The target was a lysozyme inhibitor LprI family protein from Neisseriaceae, possibly a single domain of it.

Target sequence: MFALSLSAPARAYDVEIYVDPRCKGLEGIDLADCSFHLREKAEADMKKLYRRAKAYTARKRHLRESQKLWEKFAQYECASQSLSSYAAIDFSFCYVRKMQHREKEIRRMYLYGADE

Starting antibody Fv, numbered sequentially along each chain: VH: EVQLVESGPALVKPTQTLTLTCSFSGFSLNRPGDIVSWIRQPPGKALEWLALINLGISPDYITYSSSLKTRLTISKDTSKSQVVLTMTNMDPVDTATYYCARVFYIEDENAYDFTLWGRGTLVTVSS VL: QPVLTQPPSASGTPGQRVTISCSGSSSNIGSNGVSWYQQVPGTAPKLLIYGNSKRRSGVPDRFSGSKSATSASLAISGLQSEDEADYYCAAYDNSLNAPSVFGGGTKLTVL

Here is the predicted structure of the unmutated complex.
């Protein structure tokens, strides 16, 4: 057996991973595809928000440096210690949640007073 | 949308080393449990698995086709969102379309499923 | 020789049921899940069936997979012209430590 991670399906075994409600009821490859799609969409939304904030804020350097640090933090925090085949799914759902929280912070700190 | 794109030379001379790059758009390669594999297909012939590598910050898990092991090297560059395959001592029989693919391992089935394929790149080895 | 054996061709008329066999051994199909890929000429393969019989989302329910002992089968009911393609079975092989060995492929022609 390769040293690749061992895992159980998200719903079929006692493996406690968070499953985003938008992917509820999916398993196997369908769950993986759903989680990757949600991450792709969230990453695109973050890029769009970042560009808007960069254009608006007087604190452009602060935004750039805080975002670099946040990205590194989010990737390491969402990296599971699990070697299971579901680690990529777990990462994707974690990262989506991190991005949702970060979007709120970007709006508060760099887009205060902007309409829309 | 995530896409995989293979790049490399279309023409290689016998004995040269082939270097192929699989580029990902739309996400970082720092995801544990995600796997990338290389597969080739000679014109009009069957698919042949070549190599795989896991992504993310975990220790590397690398496996090569036993018949090609001495000629293959697979690596990843997370800063460029790329996986690289190197194949030494190319021969006309190595003429094929080379694919990279995202792999999902299903433990209960002990199965590696190629869930997303690049469009492939034809490599011709001409003497 | 491919590790997994498939008939080189198969054919049927629209509306018929066609099956494509895949013969392996205890070190691959007998121990491990079977996957099926469809390849339309000039395009990359795409995954249809995994885990012996599970259809990927978006695959019509007229495609079905099954496994018995060391053999697997892909069945296509209600055959349609767009089903004309090459079909490959695949499985992990314990003896080779190969994440995937592929069958030789079956060219399906819709008459």
């Amino acid at each position: 057996m390769f040293a690749l991670s061992l895992s159980a399906p998200a719903r079929a075994y006692d493996v406690e991973i968070y499953v985003d409600p938008r992917c509820k009821g999916l398993e196997g490859i369908d769950l993986a595809d759903c989680s990757f799609h949600l991450r792709e969409k969230a990453e695109a939304d973050m890029k769009k928000l970042y560009r808007r904030a960069k254009a608006y804020t007087a604190r452009k350097r602060h935004l750039r440096e805080s975002q670099k640090l946040w990205e590194k933090f989010a990737q390491y925090e969402c990296a599971s210690q699990s070697l299971s085949s579901y680690a990529a799914i777990d990462f994707s759902f974690c990262y989506v949640r991190k991005m949702q929280h970060r979007e709120k912070e970007i709006r508060r700190m760099y887009l205060y007073g902007a309409d829309e | 949308e995530v896409q995989l794109v293979e790049s490399g030379p279309a023409l290689v001379k016998p004995t040269q080393t082939l270097t192929l790059t699989c580029s990902f758009s739309g996400f970082s390669l720092n995801r544990p449990g995600d796997i990338v594999s290389w597969i080739r297909q000679p014109p009009g012939k069957a698919l042949e698995w070549l190599a795989l590598i896991n992504l993310g910050i975990s220790p590397d898990y690398i496996t090569y086709s036993s018949s090609l092991k001495t000629r293959l090297t697979i690596s990843k560059d997370t800063s460029k969102s790329q996986v690289v395959l190197t194949m030494t001592n190319m021969d006309p029989v190595d003429t094929a379309t080379y694919y990279c693919a995202r792999v999902f391992y299903i433990e209960d089935e002990n199965a590696y499923d190629f869930t997303l394929w690049g469009r492939g790149t034809l490599v011709t080895v001409s003497s | 020789q491919p590790v997994l054996t498939q008939p080189p061709s198969a054919s049927g008329t629209p509306g018929q049921r066609v099956t494509i066999s895949c013969s392996g051994s205890s070190s691959n199909i007998g121990s491990n899940g079977v996957s099926w890929y469809q390849q339309v000429p000039g395009t990359a393969p795409k995954l249809l069936i995994y885990g012996n019989s599970k259809r990927r989302s978006g695959v019509p329910d007229r495609f079905s997979g099954s496994k018995s002992a060391t053999s697997a089968s892909l069945a296509i009911s209600g055959l349609q012209s767009e089903d004309e393609a090459d079909y490959y079975c695949a499985a992990y092989d314990n003896s080779l430590n190969a994440p995937s060995v592929f069958g030789g492929g079956t060219k399906l022609t819709v008459l």

All structures and changes in binding described here were predicted, not measured.

## Trial 1: VL Y50I

Framework residue VL Y50, which packed against target I29, was changed to isoleucine. The substitution was predicted to be damaging. The variant could not be placed reliably on the target, so its contacts were unknown. A short, branched side chain may have been a poor replacement for the broad tyrosine ring.

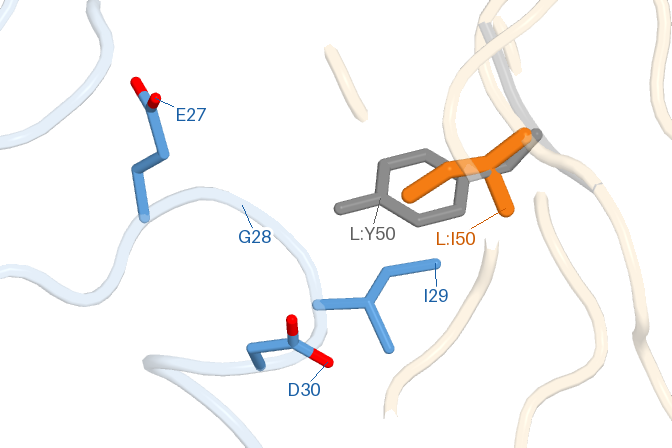
VL Y50I near target I29, with the variant laid onto the earlier pose, the old side chain gray, the new one orange and target residues blue. Each close-up shows one of several predicted models, with close polar atoms joined by dashes; the discussion ignores those that don't recur across predictions.

## Trial 2: VH Y61F

In CDR-H2, VH Y61 lay against target A3 and hydrogen-bonded to its backbone. Removing its hydroxyl with Y61F was predicted to be tolerated. The phenylalanine made no consistent contact, and the backbone of VH Y105 lost a hydrogen bond to target S85. The contact near the target's N-terminus probably contributed little.

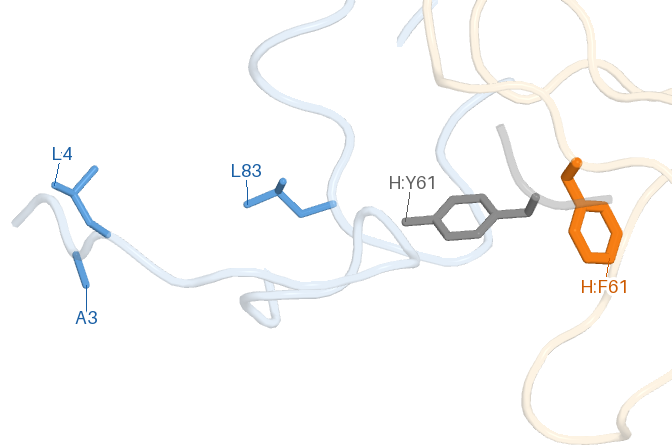
VH Y61F with target A3, L4 and L83.

## Trial 3: VH E107F

VH E107, in CDR-H3, only grazed target A8. Phenylalanine here was predicted to be tolerated, with little change in binding. The new ring just brushed target Y86, probably too lightly to help. The pose shifted, giving VH D34 a salt bridge to target R39 and taking VH R31 off target F36.

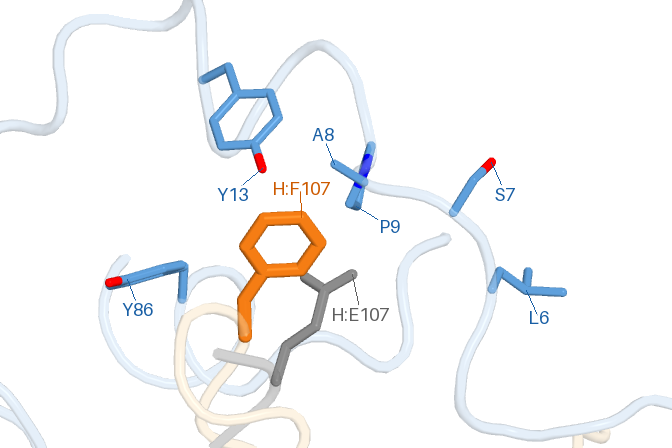
VH E107F with target A8, Y13 and Y86.

## Trial 4: VH P32Y

VH P32, in CDR-H1, packed against target A79 and F91 and shared a backbone hydrogen bond with target A88. P32Y was predicted to be advantageous and was carried forward.

In a shifted pose, the tyrosine lay against target Q75 and A79. VH F27 now packed on target R39, with which VH D34 formed a salt bridge, while VH R31 left target F36 and VH D113 left target I29. The large ring may have covered the helix surface better, and removing proline may have let the loop settle differently.

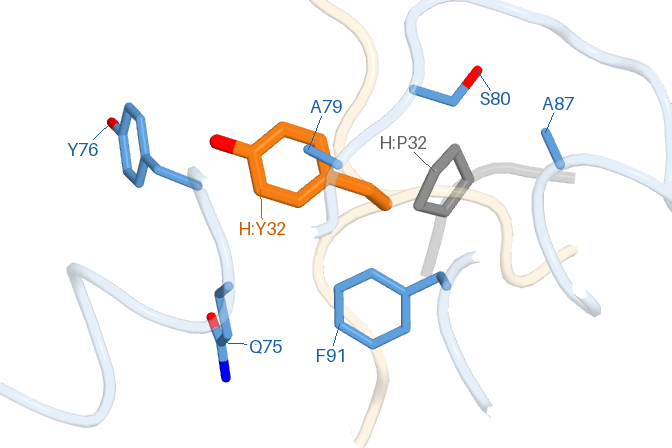
VH P32Y with target Q75, A79 and F91.

## Trial 5: VH G26K

G26K added a long, positive side chain to CDR-H1, where VH G26 had made only glancing contact with target E40. Compared with the best design so far, it was predicted to be neutral. The lysine packed against that glutamate without forming a salt bridge, so the opposite charges apparently offered little.

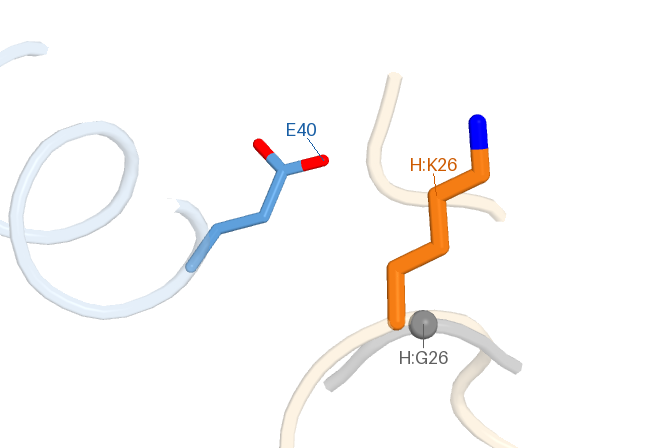
VH G26K with target E40.

## Trial 6: VH S28F and N30S

Both substitutions fell in CDR-H1, where the backbone of VH S28 hydrogen-bonded to target E43 and VH N30 had no regular partner. The pair was predicted to be tolerated but was not kept. VH F28 retained the bond and added packing on target E43, VH S30 stayed unengaged, and VH I57 gained contact with target Y76. A charged glutamate probably offered the ring little hydrophobic surface.

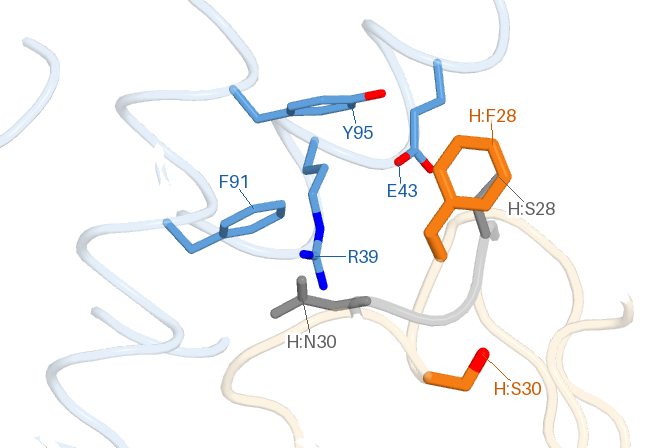
VH S28F and N30S with target R39, E43, F91 and Y95.

## Trial 7: VH Y105F

VH Y105, in CDR-H3, hydrogen-bonded to target S85 through its backbone. The change to phenylalanine was predicted to be tolerated. VH F105 kept that bond, also bonded to the backbone of target S85 and packed on target L83 and S84, while VH D113 returned to target I29. The hydroxyl seemed dispensable, as expected for a main-chain interaction, but the added contacts brought no evident benefit.

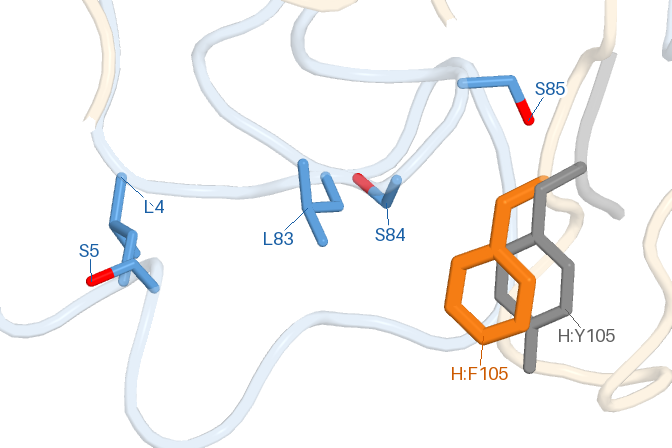
VH Y105F with target L83, S84 and S85.

## Trial 8: VH D34L

D34L removed the charge from VH D34, the CDR-H1 residue that formed a salt bridge with target R39. This was predicted to be neutral. The leucine found no lasting contact, and VH D113 again packed on target I29. The salt bridge was probably worth little, as is common when water competes for both charges.

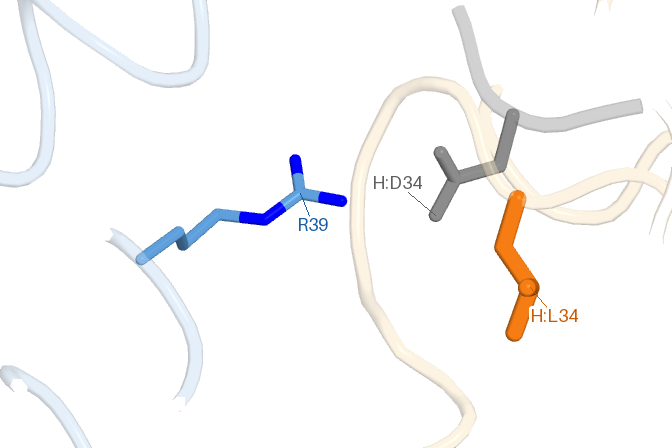
VH D34L with target R39.

## Trial 9: VH I57A

In the best design so far, VH I57 of CDR-H2 rested on target L83. Trimming it to alanine was predicted to be tolerated. The alanine no longer touched the target consistently, suggesting that this hydrophobic contact carried little weight.

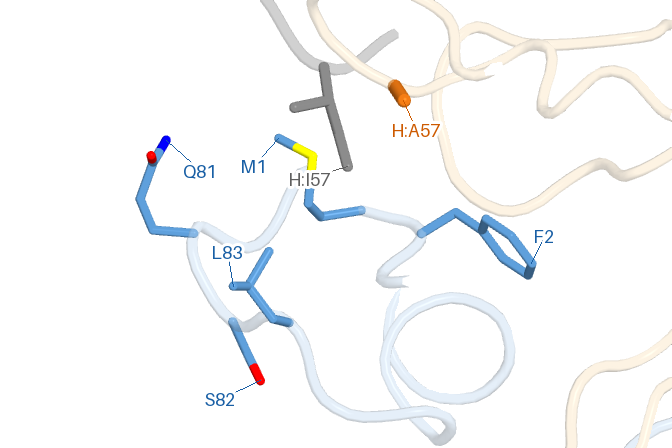
VH I57A with target Q81, S82 and L83.

## Trial 10: VH F104L

VH F104, in CDR-H3, packed against target I29, A32, S85 and I89. F104L was predicted to be advantageous, and this variant became the best design so far.

The leucine kept target I29, A32 and S85 but exchanged I89 for F36. Elsewhere, VH I35 gained packing on target L83 and VH D113 on target I29. A smaller, more flexible side chain may have fitted this largely hydrophobic patch better than a rigid ring.

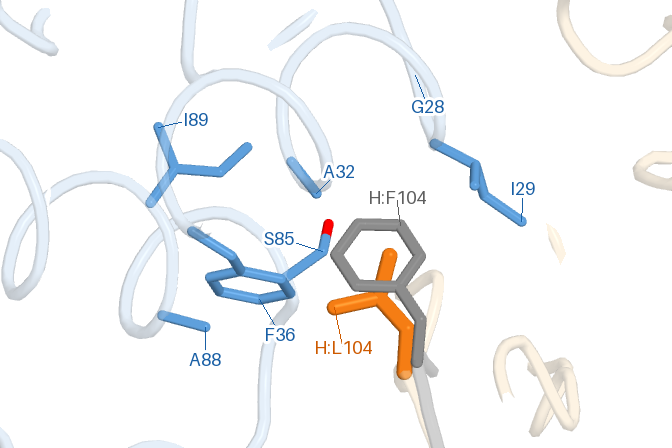
VH F104L with target I29, A32, F36, S85 and I89.

## Trial 11: VL Y50F

By now VL Y50 both packed on target I29 and hydrogen-bonded to its backbone. Y50F, which removed only the hydroxyl, was predicted to be damaging.

The ring still packed, but the hydrogen bond was gone and VL R56 lost contact with target I29, although the backbone of VH S28 gained a bond to target E43. Together with Y50I, this suggested that hydrophobic packing alone was insufficient and that the hydroxyl helped hold VL in place.

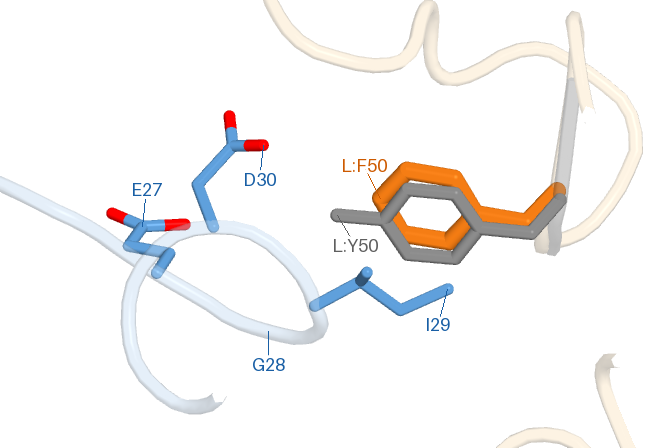
VL Y50F with target G28, I29 and D30.

## Trial 12: VH D34E and E107R

D34E lengthened the CDR-H1 acid that paired with target R39. E107R reversed the charge of a CDR-H3 residue that packed on and hydrogen-bonded to target S84. Together they were predicted to be advantageous, and both were carried forward.

VH E34 gave up the salt bridge and lay against target F36. VH R107 packed on target S85, and its backbone hydrogen-bonded to that serine's backbone and side chain. The backbone of VH N30 gained a bond to target R39, VH Y32 reached target S82, and VH I106 reached target Y86. Meanwhile, VH I35 and Y61 left target L83, and VH L104 left target I29. Better seating of both loops may explain the gain, but neither substitution could be credited alone.

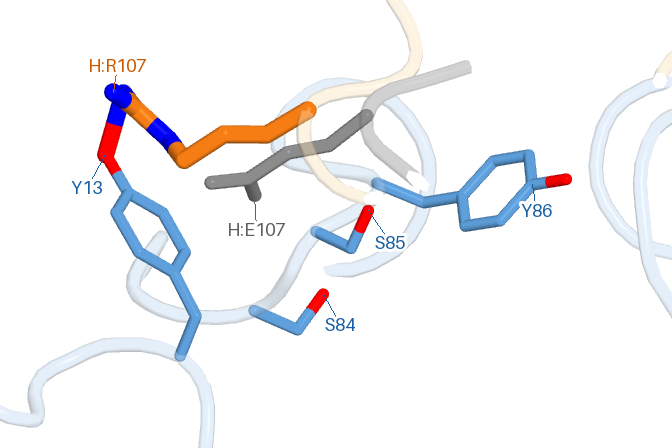
VH E107R with target S84, S85 and Y86.

## Trial 13: VH D108P

VH D108, in CDR-H3, packed on target S85 and hydrogen-bonded to it through the backbone. Proline in its place was predicted to be damaging. The packing survived and VH I106 gained contact with target I29, but VH positions 107 and 108 both lost their bonds to target S85. Proline has no backbone NH and restricts the chain's shape, which probably disrupted its neighbor's bonds as well as its own.

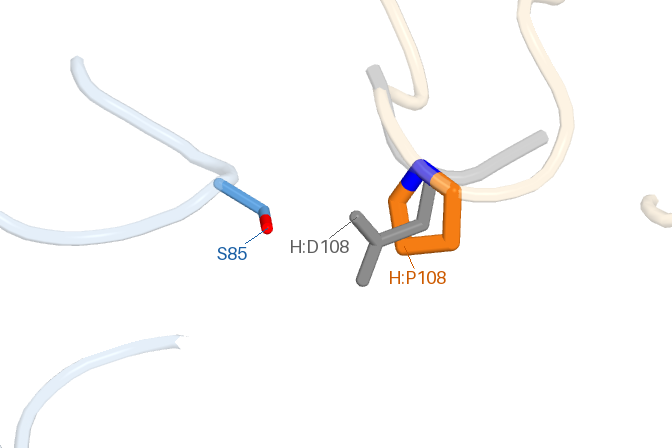
VH D108P with target S85.

## Trial 14: VH R107K and VL S57G

VH R107 packed on target S85 and bonded to it through the backbone, while the backbone of VL S57, in CDR-L2, bonded to target D30. Changing them to lysine and glycine, respectively, was predicted to be tolerated, with no gain over the best design so far. All these contacts persisted, probably because the bonds used main-chain atoms and lysine preserved arginine's long, positive character.

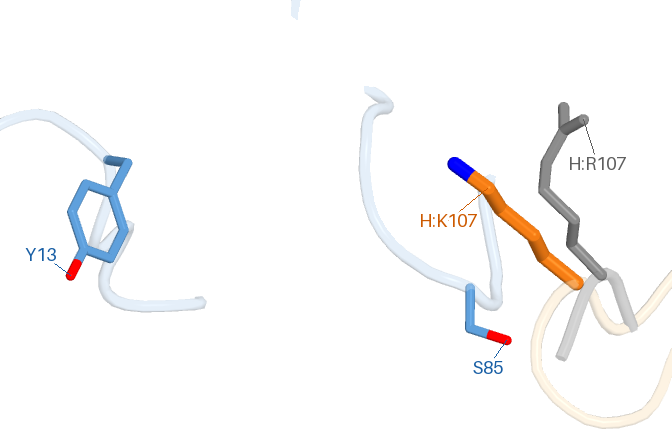
VH R107K with target Y13 and S85.

## Trial 15: VH E34D and D113P

E34D restored the shorter acid where VH E34 packed on target F36, and D113P altered a CDR-H3 residue that only skimmed target I29. The combination was predicted to be severely damaging.

VH D34 had no stable contact, and VH P113 packed on target I29. The pose shifted, the backbones of VH R107 and D108 each lost a bond to target S85, and VL Y50 left target G28. Proline may have distorted CDR-H3, or the shorter acid may have loosened CDR-H1; the trial did not separate these effects.

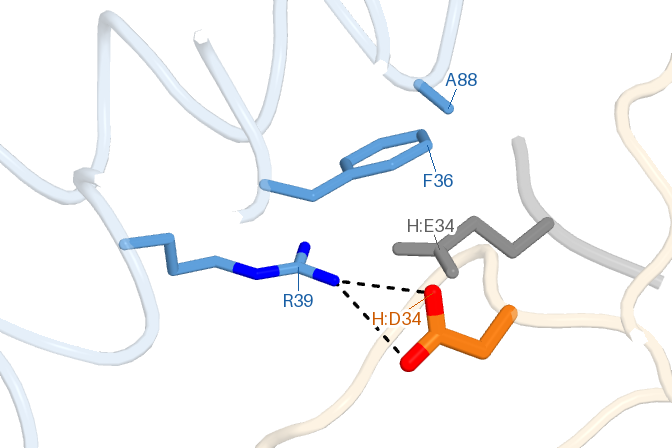
VH E34D with target F36, R39 and A88.

## Trial 16: VH G33V

VH G33, in CDR-H1, lightly touched target A87 and A88. Replacing it with valine was predicted to be severely damaging.

The valine packed on target A88 and F91, VH L104 gained target I29 and Y86, and VH E34 traded packing on target F36 for a salt bridge with R39. However, VH N30 lost its backbone bond to target R39 and its packing on Q75. The loop may have needed glycine's small size or backbone freedom, and the new contacts apparently could not compensate.

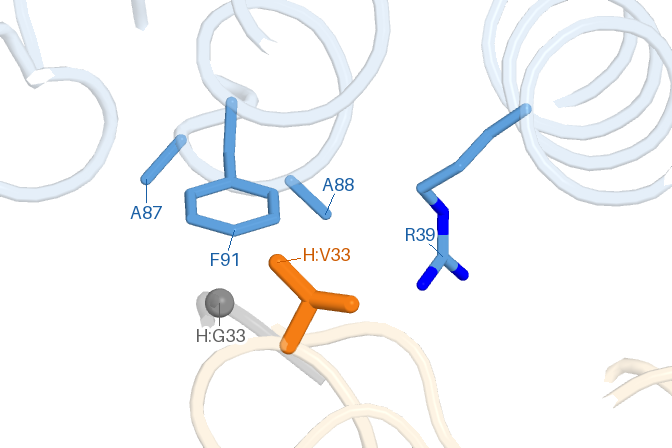
VH G33V with target R39, A87, A88 and F91.

## Trial 17: VH R107D and VL Y50L

R107D put a short acid where VH R107 packed on and bonded to target S85. Y50L replaced VL Y50, which packed on target G28 and I29 and bonded to the I29 backbone. Together they were predicted to be severely damaging.

VH D107 bonded to target S84 instead, VH D108 lost its hold on target S85, and VH I106 left target Y86. VL L50 retained only packing on target I29. CDR-H1 gained contacts with target R39, Q75 and S80, evidently too little to compensate. Earlier trials made the loss of VL Y50 a likely contributor, but the share of each substitution remained unknown.

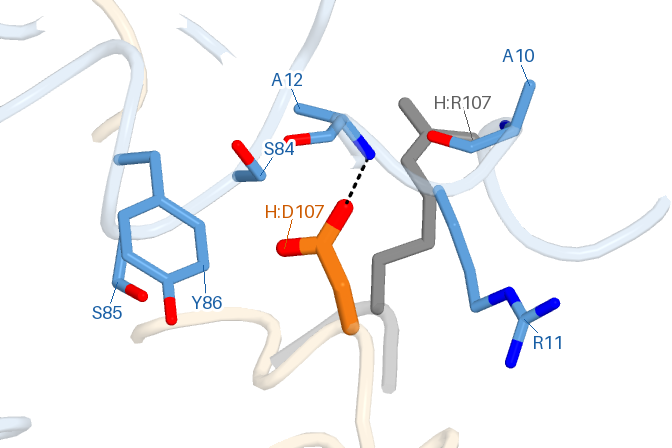
VH R107D with target S84, S85 and Y86, with the old binder laid onto the new pose.

## The final design

The best design overall came from trial 12 and carried VH P32Y, D34E, F104L and E107R. It was predicted to bind far better than the starting design, and its interface was modelled with confidence.

Final sequence: VH: EVQLVESGPALVKPTQTLTLTCSFSGFSLNRYGEIVSWIRQPPGKALEWLALINLGISPDYITYSSSLKTRLTISKDTSKSQVVLTMTNMDPVDTATYYCARVLYIRDENAYDFTLWGRGTLVTVSS VL: QPVLTQPPSASGTPGQRVTISCSGSSSNIGSNGVSWYQQVPGTAPKLLIYGNSKRRSGVPDRFSGSKSATSASLAISGLQSEDEADYYCAAYDNSLNAPSVFGGGTKLTVL

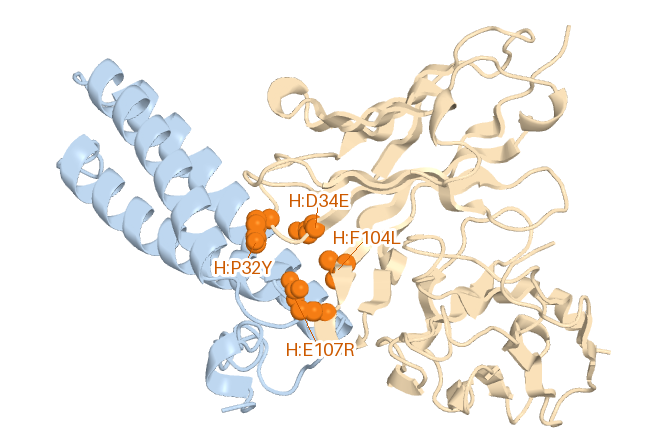
The final complex, with the target pale blue, the binder pale orange and side chains that differ from the start as orange spheres.

## What the predictions favored

Along the target helix bearing I29, D33 and F36, the predictions favored tyrosine at VL 50, supplying both packing and a hydrogen bond, and leucine over phenylalanine at VH 104. VH R102 and VL R56 formed salt bridges with target D33, although neither was tested by substitution.

In CDR-H1, they favored tyrosine over proline at VH 32, against target A79, S82 and F91, followed by glycine at VH 33. Glutamate at VH 34, beside target F36, was favored only in combination with arginine at VH 107.

At the target's S85 loop, they favored keeping the backbones of VH 107 and 108 available for hydrogen bonding, with a long, positive arginine or lysine at VH 107.

The changes to avoid were purely hydrophobic replacements for VL Y50, valine at VH 33 and proline at VH 108. Proline at VH 113 and aspartate at VH 107 were suspect, but each was tried only alongside another substitution. Added packing on target E40 or E43 brought no predicted benefit, and extra contacts did not make up for disturbing the hydrogen bonds of either loop.